Biochemist: The target is peptidoglycan-associated protein: MGETKIPSETIGTAAGIGETISEGRTSDPMHPIYFDFDRFNIRDDMKPVMEDNALFLLNYPEFRIEIQGNCDERGTNEYNLALGERRAKAAKAYLVNLGVNPDRIDTVSFGEERPLAPEHNEEAWAKNRRDDFVIIK

The starting minibinder is: DEIEEIFKEIINVLEYMAKRLEDAPTNKMNPAQITFWARIIDRYSEKAQKAAAQGDLKGIIEFRKEANKVKKIFKKVMKENKKKADDDDDD

In silico complex, binder last:
């Protein structure tokens, strides 16, 4: 067992940030965003989520993140690798537009190869069409 | 008192930003930037008012730090927007 760090209740510090998962594979306190099928644009209902992610990054300038683009299984692996890359880059562009330094943001695509939900139905596919935000210390 | 003084400092920061948001020729912000910064101003105003009403000295000190941080980024975004407008050279 590796080192276990007890979360701090201290407001305004970096202690405990990035040590747990909020949702999907995204580091707490950031939140993943989801996409419509075959789309890489940021949905209107995800913009408040992106604004919260941006605010966190602006208030804690010492953190870097990796945005991980993901797709559901439909389509070729090559197509979905490119789509995931576009999803990750769209999220990065959105954060940079809101004032986050681009040097703090890496992007990667996993295409369809790391599903959060492996089932072959729309419920699972909707969960897999996402960007995760992973804090890199 | 100390809380009221810090509250006024936070409000001054937020009013500086709000005035700049209303001056479109100066800020050259796109719609997403305007929406984001307007929400930040509203959110911090609500937080500061709540902390002052509750006598929360620790909370309002932290909000002052946060307000000053976001003000710096706000100014940087305005500066970058002006540079982009000049560099587009569609003039």
């Amino acid at each position: 067992m590796g080192e276990t760090k007890i979360p701090s209740e201290t407001i305004g510090t970096a202690a405990g940030i990035g040590e747990t998962i909020s949702e999907g594979r995204t580091s707490d306190p950031m939140h993943p965003i989801y996409f419509d099928f075959d789309r890489f644009n940021i949905r209107d209902d995800m913009k408040p989520v992106m604004e919260d992610n941006a605010l966190f990054l602006l208030n804690y300038p010492e953190f870097r993140i990796e945005i991980q683009g993901n797709c559901d299984e439909r389509g070729t692996n090559e197509y979905n690798l490119a789509l995931g890359e576009r999803r990750a880059k769209a999220a990065k562009a959105y954060l940079v537009n809101l004032g986050v330094n681009p040097d703090r943001i890496d992007t990667v695509s996993f295409g369809e190869e790391r599903p959060l939900a492996p089932e072959h139905n729309e419920e699972a596919w909707a969960k897999n069409r996402r960007d995760d935000f992973v804090i890199i210390k | 008192d100390e809380i009221e003084e810090i509250f006024k400092e936070i409000i001054n920061v937020l009013e500086y930003m709000a005035k700049r948001l209303e001056d479109a020729p100066t800020n050259k912000m796109n719609p997403a930037q305007i929406t984001f910064w307007a929400r930040i101003i509203d959110r911090y105003s609500e937080k500061a008012q709540k902390a002052a009403a509750q006598g929360d000295l620790k909370g309002i000190i932290e909000f002052r730090k946060e307000a000053n941080k976001v003000k710096k980024i706000f100014k940087k975004v305005m500066k970058e927007n002006k540079k982009k407008a000049d560099d587009d050279d569609d003039d």

Where do they meet?

Structural biologist: All structures and binding effects here are predicted from computer-generated interfaces, not measured. On binder helix 2, F36 and I40 cover a helical target patch including A54, L55, L58 and L98, while R39 and R43 form salt bridges to target E51 and D52. Binder N30 and Q33 hydrogen-bond to target N97, and helix 3 meets target L58, N59 and G99.

Biochemist: Will F36→M let the binder engage the target more strongly?

Structural biologist: Yes, more strongly in the prediction, so this becomes the running best. Phenylalanine touches target E51, A54, L58 and L98; methionine keeps E51 and L98. The pose shifts, moving binder Q33 from target N97 toward L98, while binder N30 gains a hydrogen bond to N97's backbone. A flexible side chain may let the helix settle better.

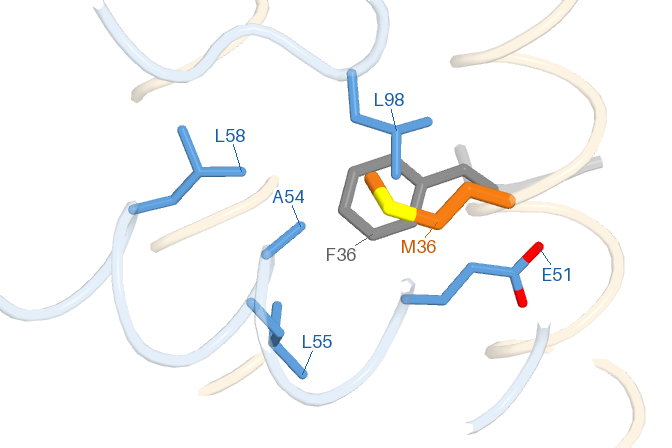
F36→M beside target E51, A54, L55, L58 and L98, with the old side chain gray, the new orange and target residues blue. Dashes in these pictures mark polar contacts in a single prediction; the text goes by what most predictions agree on, which may be fewer bonds.

Biochemist: With V70→S, does the binder hold on any differently?

Structural biologist: Yes, it is predicted to lose hold. Neither residue at this helix 3 position steadily touches the target. Binder V77 loses contact with target L58, so the cost may be indirect.

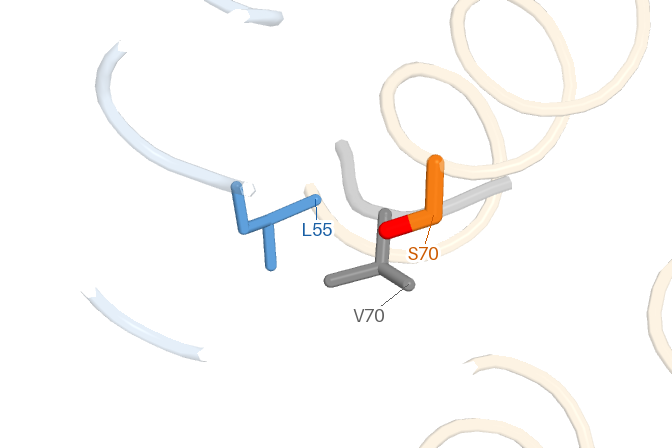
V70→S near target L55.

Biochemist: True or false: the M36→H mutant and the running best bind about equally?

Structural biologist: False; predicted binding is far worse. No reliable pose emerges, but polar histidine may be a poor substitute for methionine against target L98.

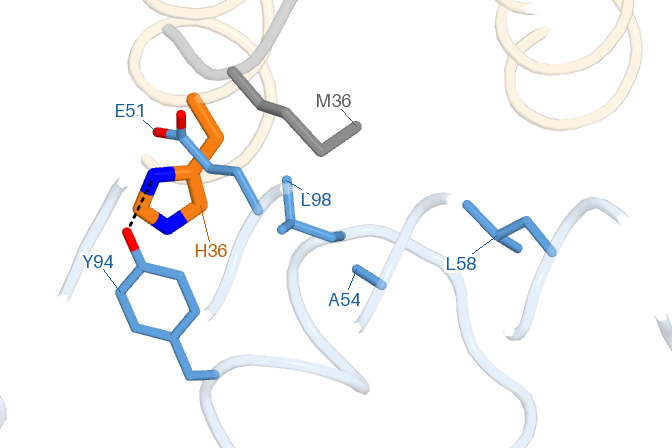
M36→H among target E51, A54, L58, Y94 and L98.

Biochemist: Would D89→E be an upgrade?

Structural biologist: More of a wash, by prediction, so D89 stays. The pose shifts, but neither acid, near the binder's C-terminus, makes a lasting target contact.

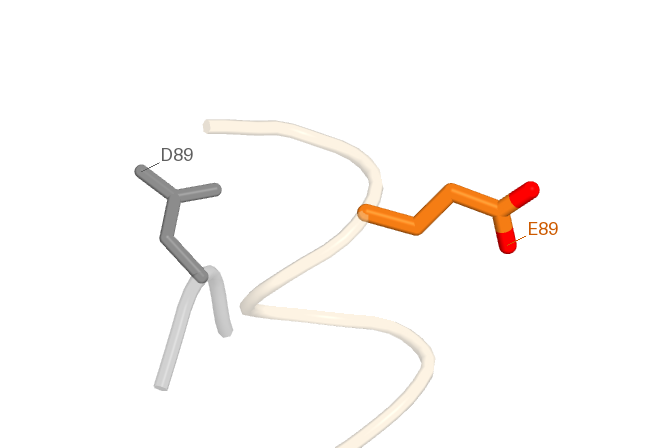
D89→E, with the old binder laid onto the new pose and no target residue nearby.

Biochemist: After Q33→Y, does the binder attach better?

Structural biologist: No, it is expected to attach less well. On helix 2, glutamine touches target L98 and hydrogen-bonds to its backbone. Tyrosine rests against target N97 and L98 without that bond. The loss may outweigh a salt bridge that binder R43 gains to target E51 in the shifted pose.

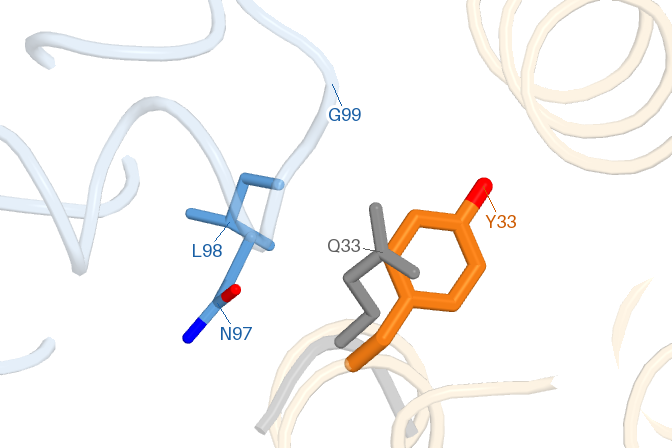
Q33→Y near target N97, L98 and G99, with the old binder laid onto the new pose.

Biochemist: Will M36→I strengthen the engagement?

Structural biologist: No, modelled binding weakens. Isoleucine keeps target L98 but loses E51, and binder N30 and Q33 lose their bonds to the target backbone, although binder R43 gains contacts. A shorter, branched chain probably fits less easily than methionine.

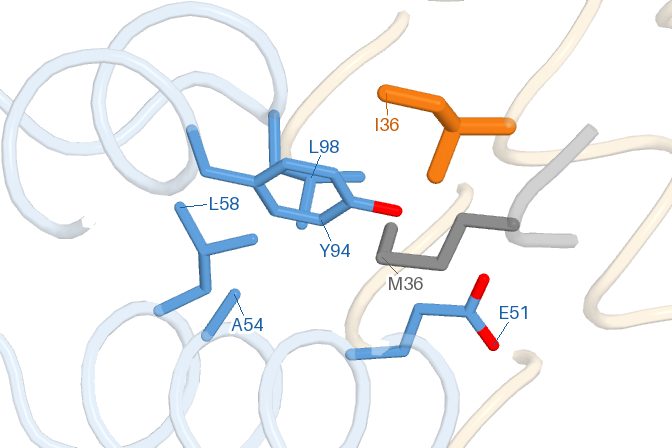
M36→I among target E51, A54, L58, Y94 and L98.

Biochemist: If we swap in I73→S, does the hold change?

Structural biologist: Yes, the predicted hold is far better, giving a new running best. Isoleucine on helix 3 lies against target L55, L58 and N59. Serine still touches L58, and hydrogen-bonds to the backbones of L58 and N59 and to N59's side chain. A small hydroxyl seems to suit this target helix end, where backbone groups can lack partners. The pose also shifts, bringing binder W37, K69 and V70 against target L58, Y60 and L55, respectively.

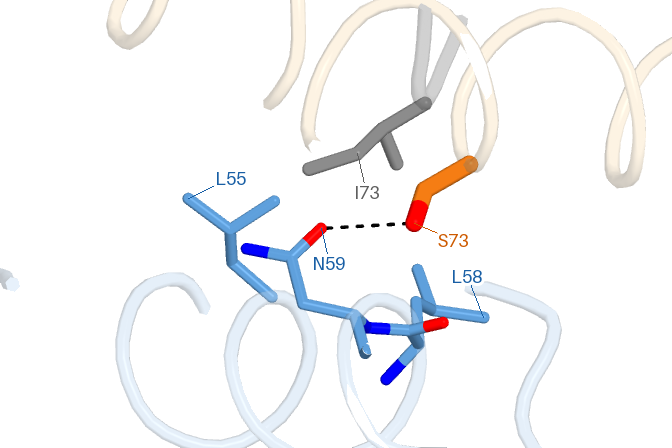
I73→S beside target L55, L58 and N59.

Biochemist: The Y44→I mutant binds about as well as the running best. True or false?

Structural biologist: True, as computed, and Y44 stays. This helix 2 tyrosine now only grazes target L55, and isoleucine makes no stable contact, so little seems lost.

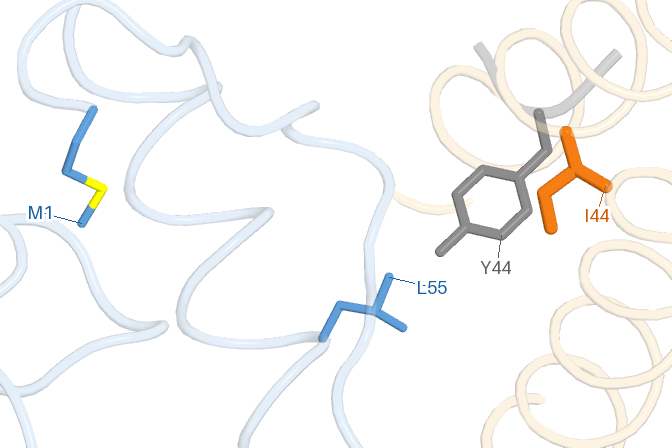
Y44→I near target M1 and L55.

Biochemist: Suppose M36→W, R39→P and I60→A go in together. An upgrade?

Structural biologist: No, a large predicted downgrade, with no dependable pose. Tryptophan may crowd methionine's place by target E51 and L98. Proline removes the salt bridge to E51 and could distort helix 2. Binder I60 has no steady target contact but might support the fold. The blame cannot be divided.

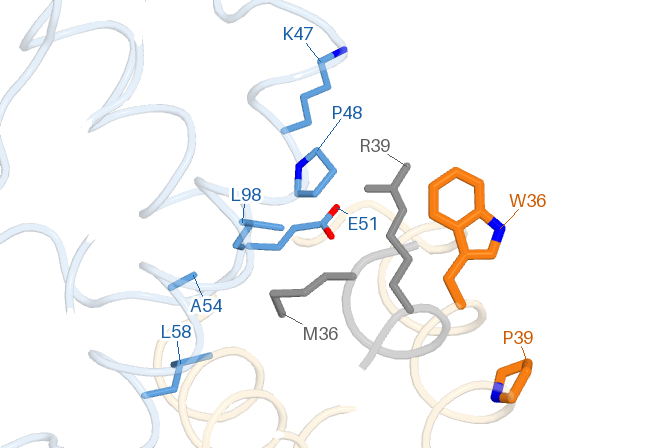
M36→W and R39→P laid onto the earlier pose, near target P48, E51 and L98.

Biochemist: After T35→H, K47→L and V70→S, does it attach better?

Structural biologist: Yes, predicted attachment improves, and all three enter the running best. On helix 2, threonine only brushes target E51, whereas histidine hydrogen-bonds to it. Leucine finds hydrophobic target I6, where lysine has no regular partner. Binder position 70 trades contact with target L55 for a hydrogen bond to N59, and binder M36 gains target A54 and L55. No single mutation can take the credit. V70→S hurts alone in the earlier design, so either its setting matters or the others compensate.

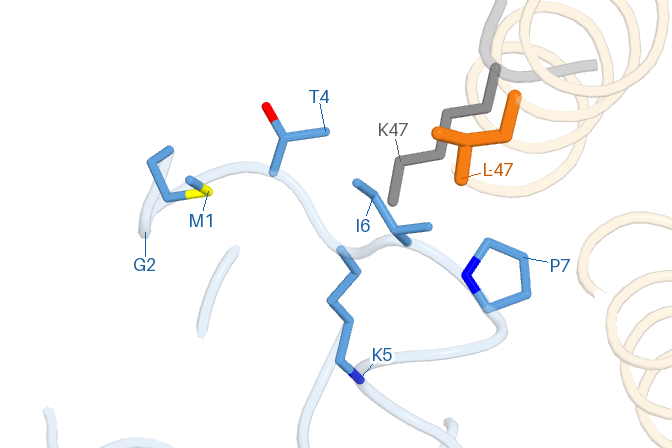
K47→L near target T4, K5, I6 and P7.

Biochemist: Will N30→H, L47→E and K69→M make it engage more strongly?

Structural biologist: No, less strongly, as modelled. In the binder's loop, histidine touches target N97 but lacks asparagine's hydrogen bonds. Glutamate gives up leucine's contact with target I6, while methionine, like lysine, lies against target N59 and Y60. The first two look likelier causes, though neither is isolated.

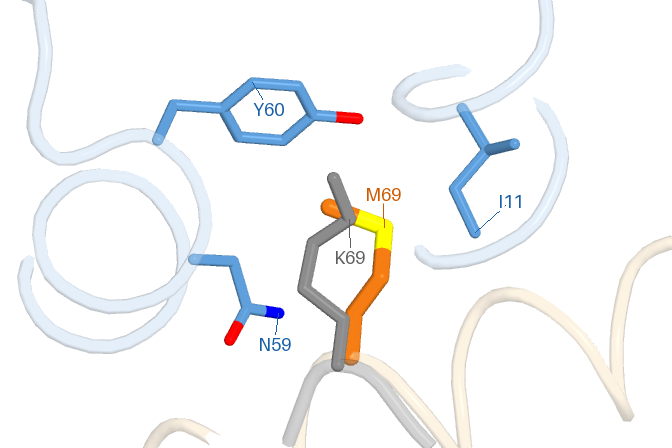
K69→M near target I11, N59 and Y60.

Biochemist: Does F63→L alter the hold?

Structural biologist: Not really; it is predicted to be much the same, so F63 stays. Neither side chain on helix 3 consistently reaches the target.

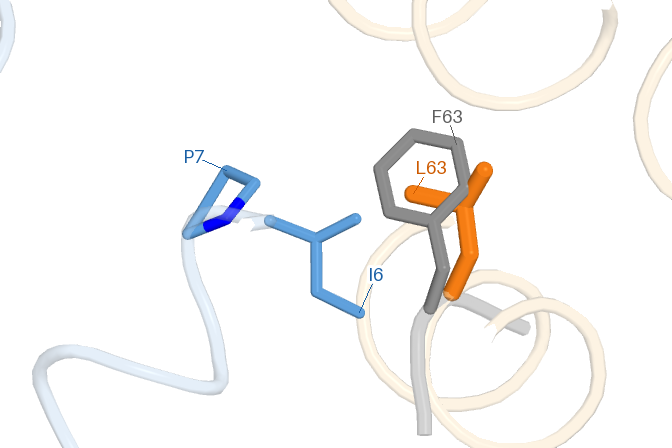
F63→L near target I6 and P7.

Biochemist: True or false: a mutant with M36→L, I40→V and F63→L about equals the running best?

Structural biologist: True for predicted binding, so none is kept. Binder L36 retains target E51 and L98 but drops A54 and L55. Valine, like isoleucine, touches target L55, and binder position 63 remains out of contact. Binder R43 also loses its salt bridge to target D52. The contacts don't explain why these losses are tolerated.

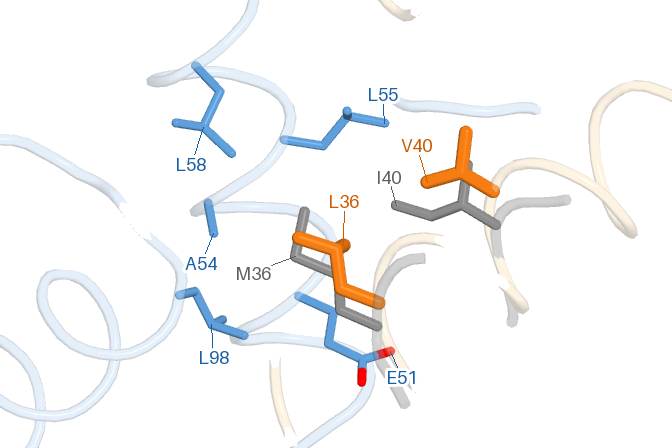
M36→L and I40→V beside target E51, A54, L55, L58 and L98.

Biochemist: Would Q33→K, M36→H and L47→V be an upgrade?

Structural biologist: No, a steep computed downgrade, without a trustworthy pose. The replaced residues supply the bond to target L98's backbone, cover for the central patch and contact with target I6. M36→H is very damaging alone, so it may be enough here.

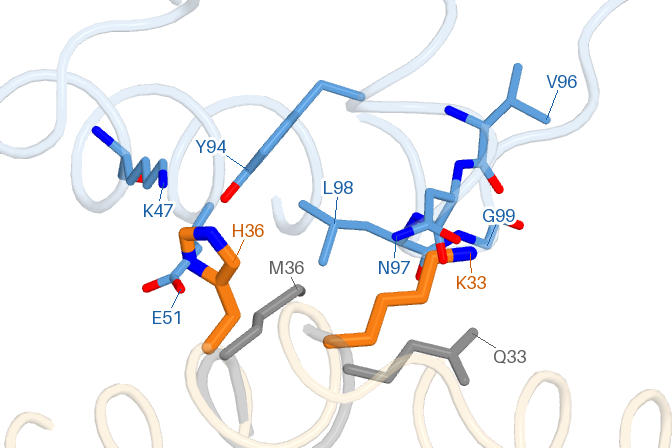
M36→H and Q33→K laid onto the earlier pose, near target E51, N97 and L98.

Biochemist: Does the binder attach better after V77→I?

Structural biologist: No, about as before in the prediction, so V77 stays. This helix 3 position moves from target L58 to G99, and binder M36 loses target A54 and L55, apparently at little net cost.

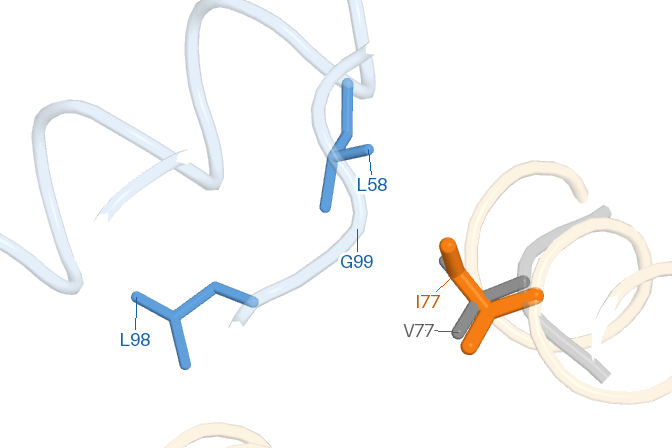
V77→I near target L58, L98 and G99.

Biochemist: Will S73→W give stronger engagement?

Structural biologist: No, predicted binding is far weaker. Tryptophan keeps the bond to target L58's backbone and reaches P61, but loses the bond to N59. Binder Y44 and E66 gain contacts, yet binder M36 loses target A54 and L55, and binder K69 loses target Y60. The bulky ring probably prevents close seating.

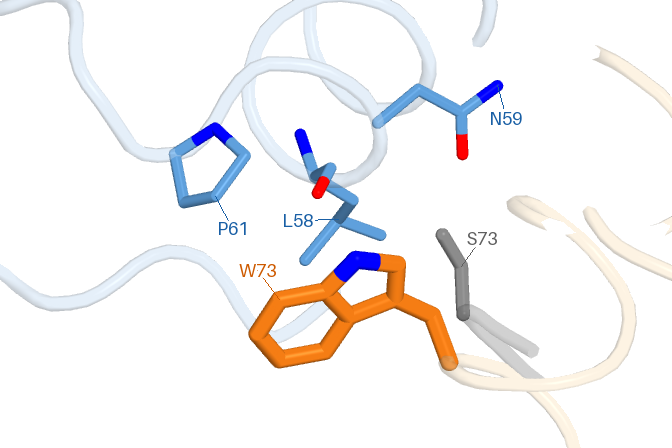
S73→W beside target L58, N59 and P61.

Biochemist: Which design is best overall?

Structural biologist: The one carrying T35→H, F36→M, K47→L, V70→S and I73→S, predicted to bind far better than the start: DEIEEIFKEIINVLEYMAKRLEDAPTNKMNPAQIHMWARIIDRYSELAQKAAAQGDLKGIIEFRKEANKSKKSFKKVMKENKKKADDDDDD

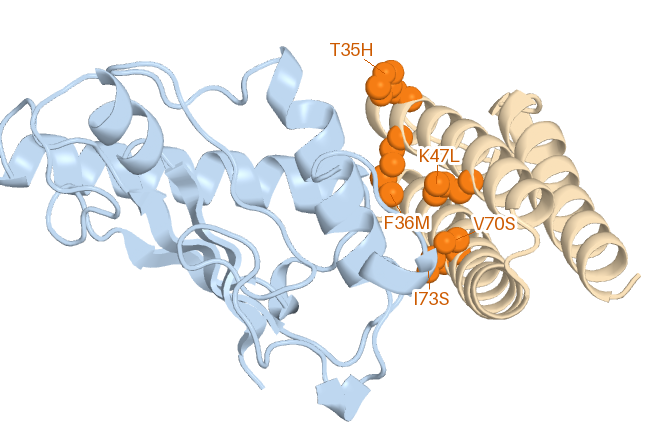
The final complex, with the target pale blue, the binder pale orange and side chains that differ from the start as orange spheres.

Biochemist: What does this target want from a binder?

Structural biologist: The predictions favor a flexible hydrophobic side chain at binder position 36, against target E51 and L98: methionine, or possibly leucine. They most clearly favor a small hydrogen-bonding serine at 73, facing target L58 and N59, and prefer glutamine to tyrosine at 33, by target L98's backbone.

Less individually established are binder N30 bonding to target N97, binder H35, R39 and R43 meeting the acidic target pair E51 and D52, and hydrophobic binder I40 and L47 covering target L55 and I6. The predictions argue against histidine, isoleucine or large aromatics at 36, bulk at 73, and probably proline within helix 2.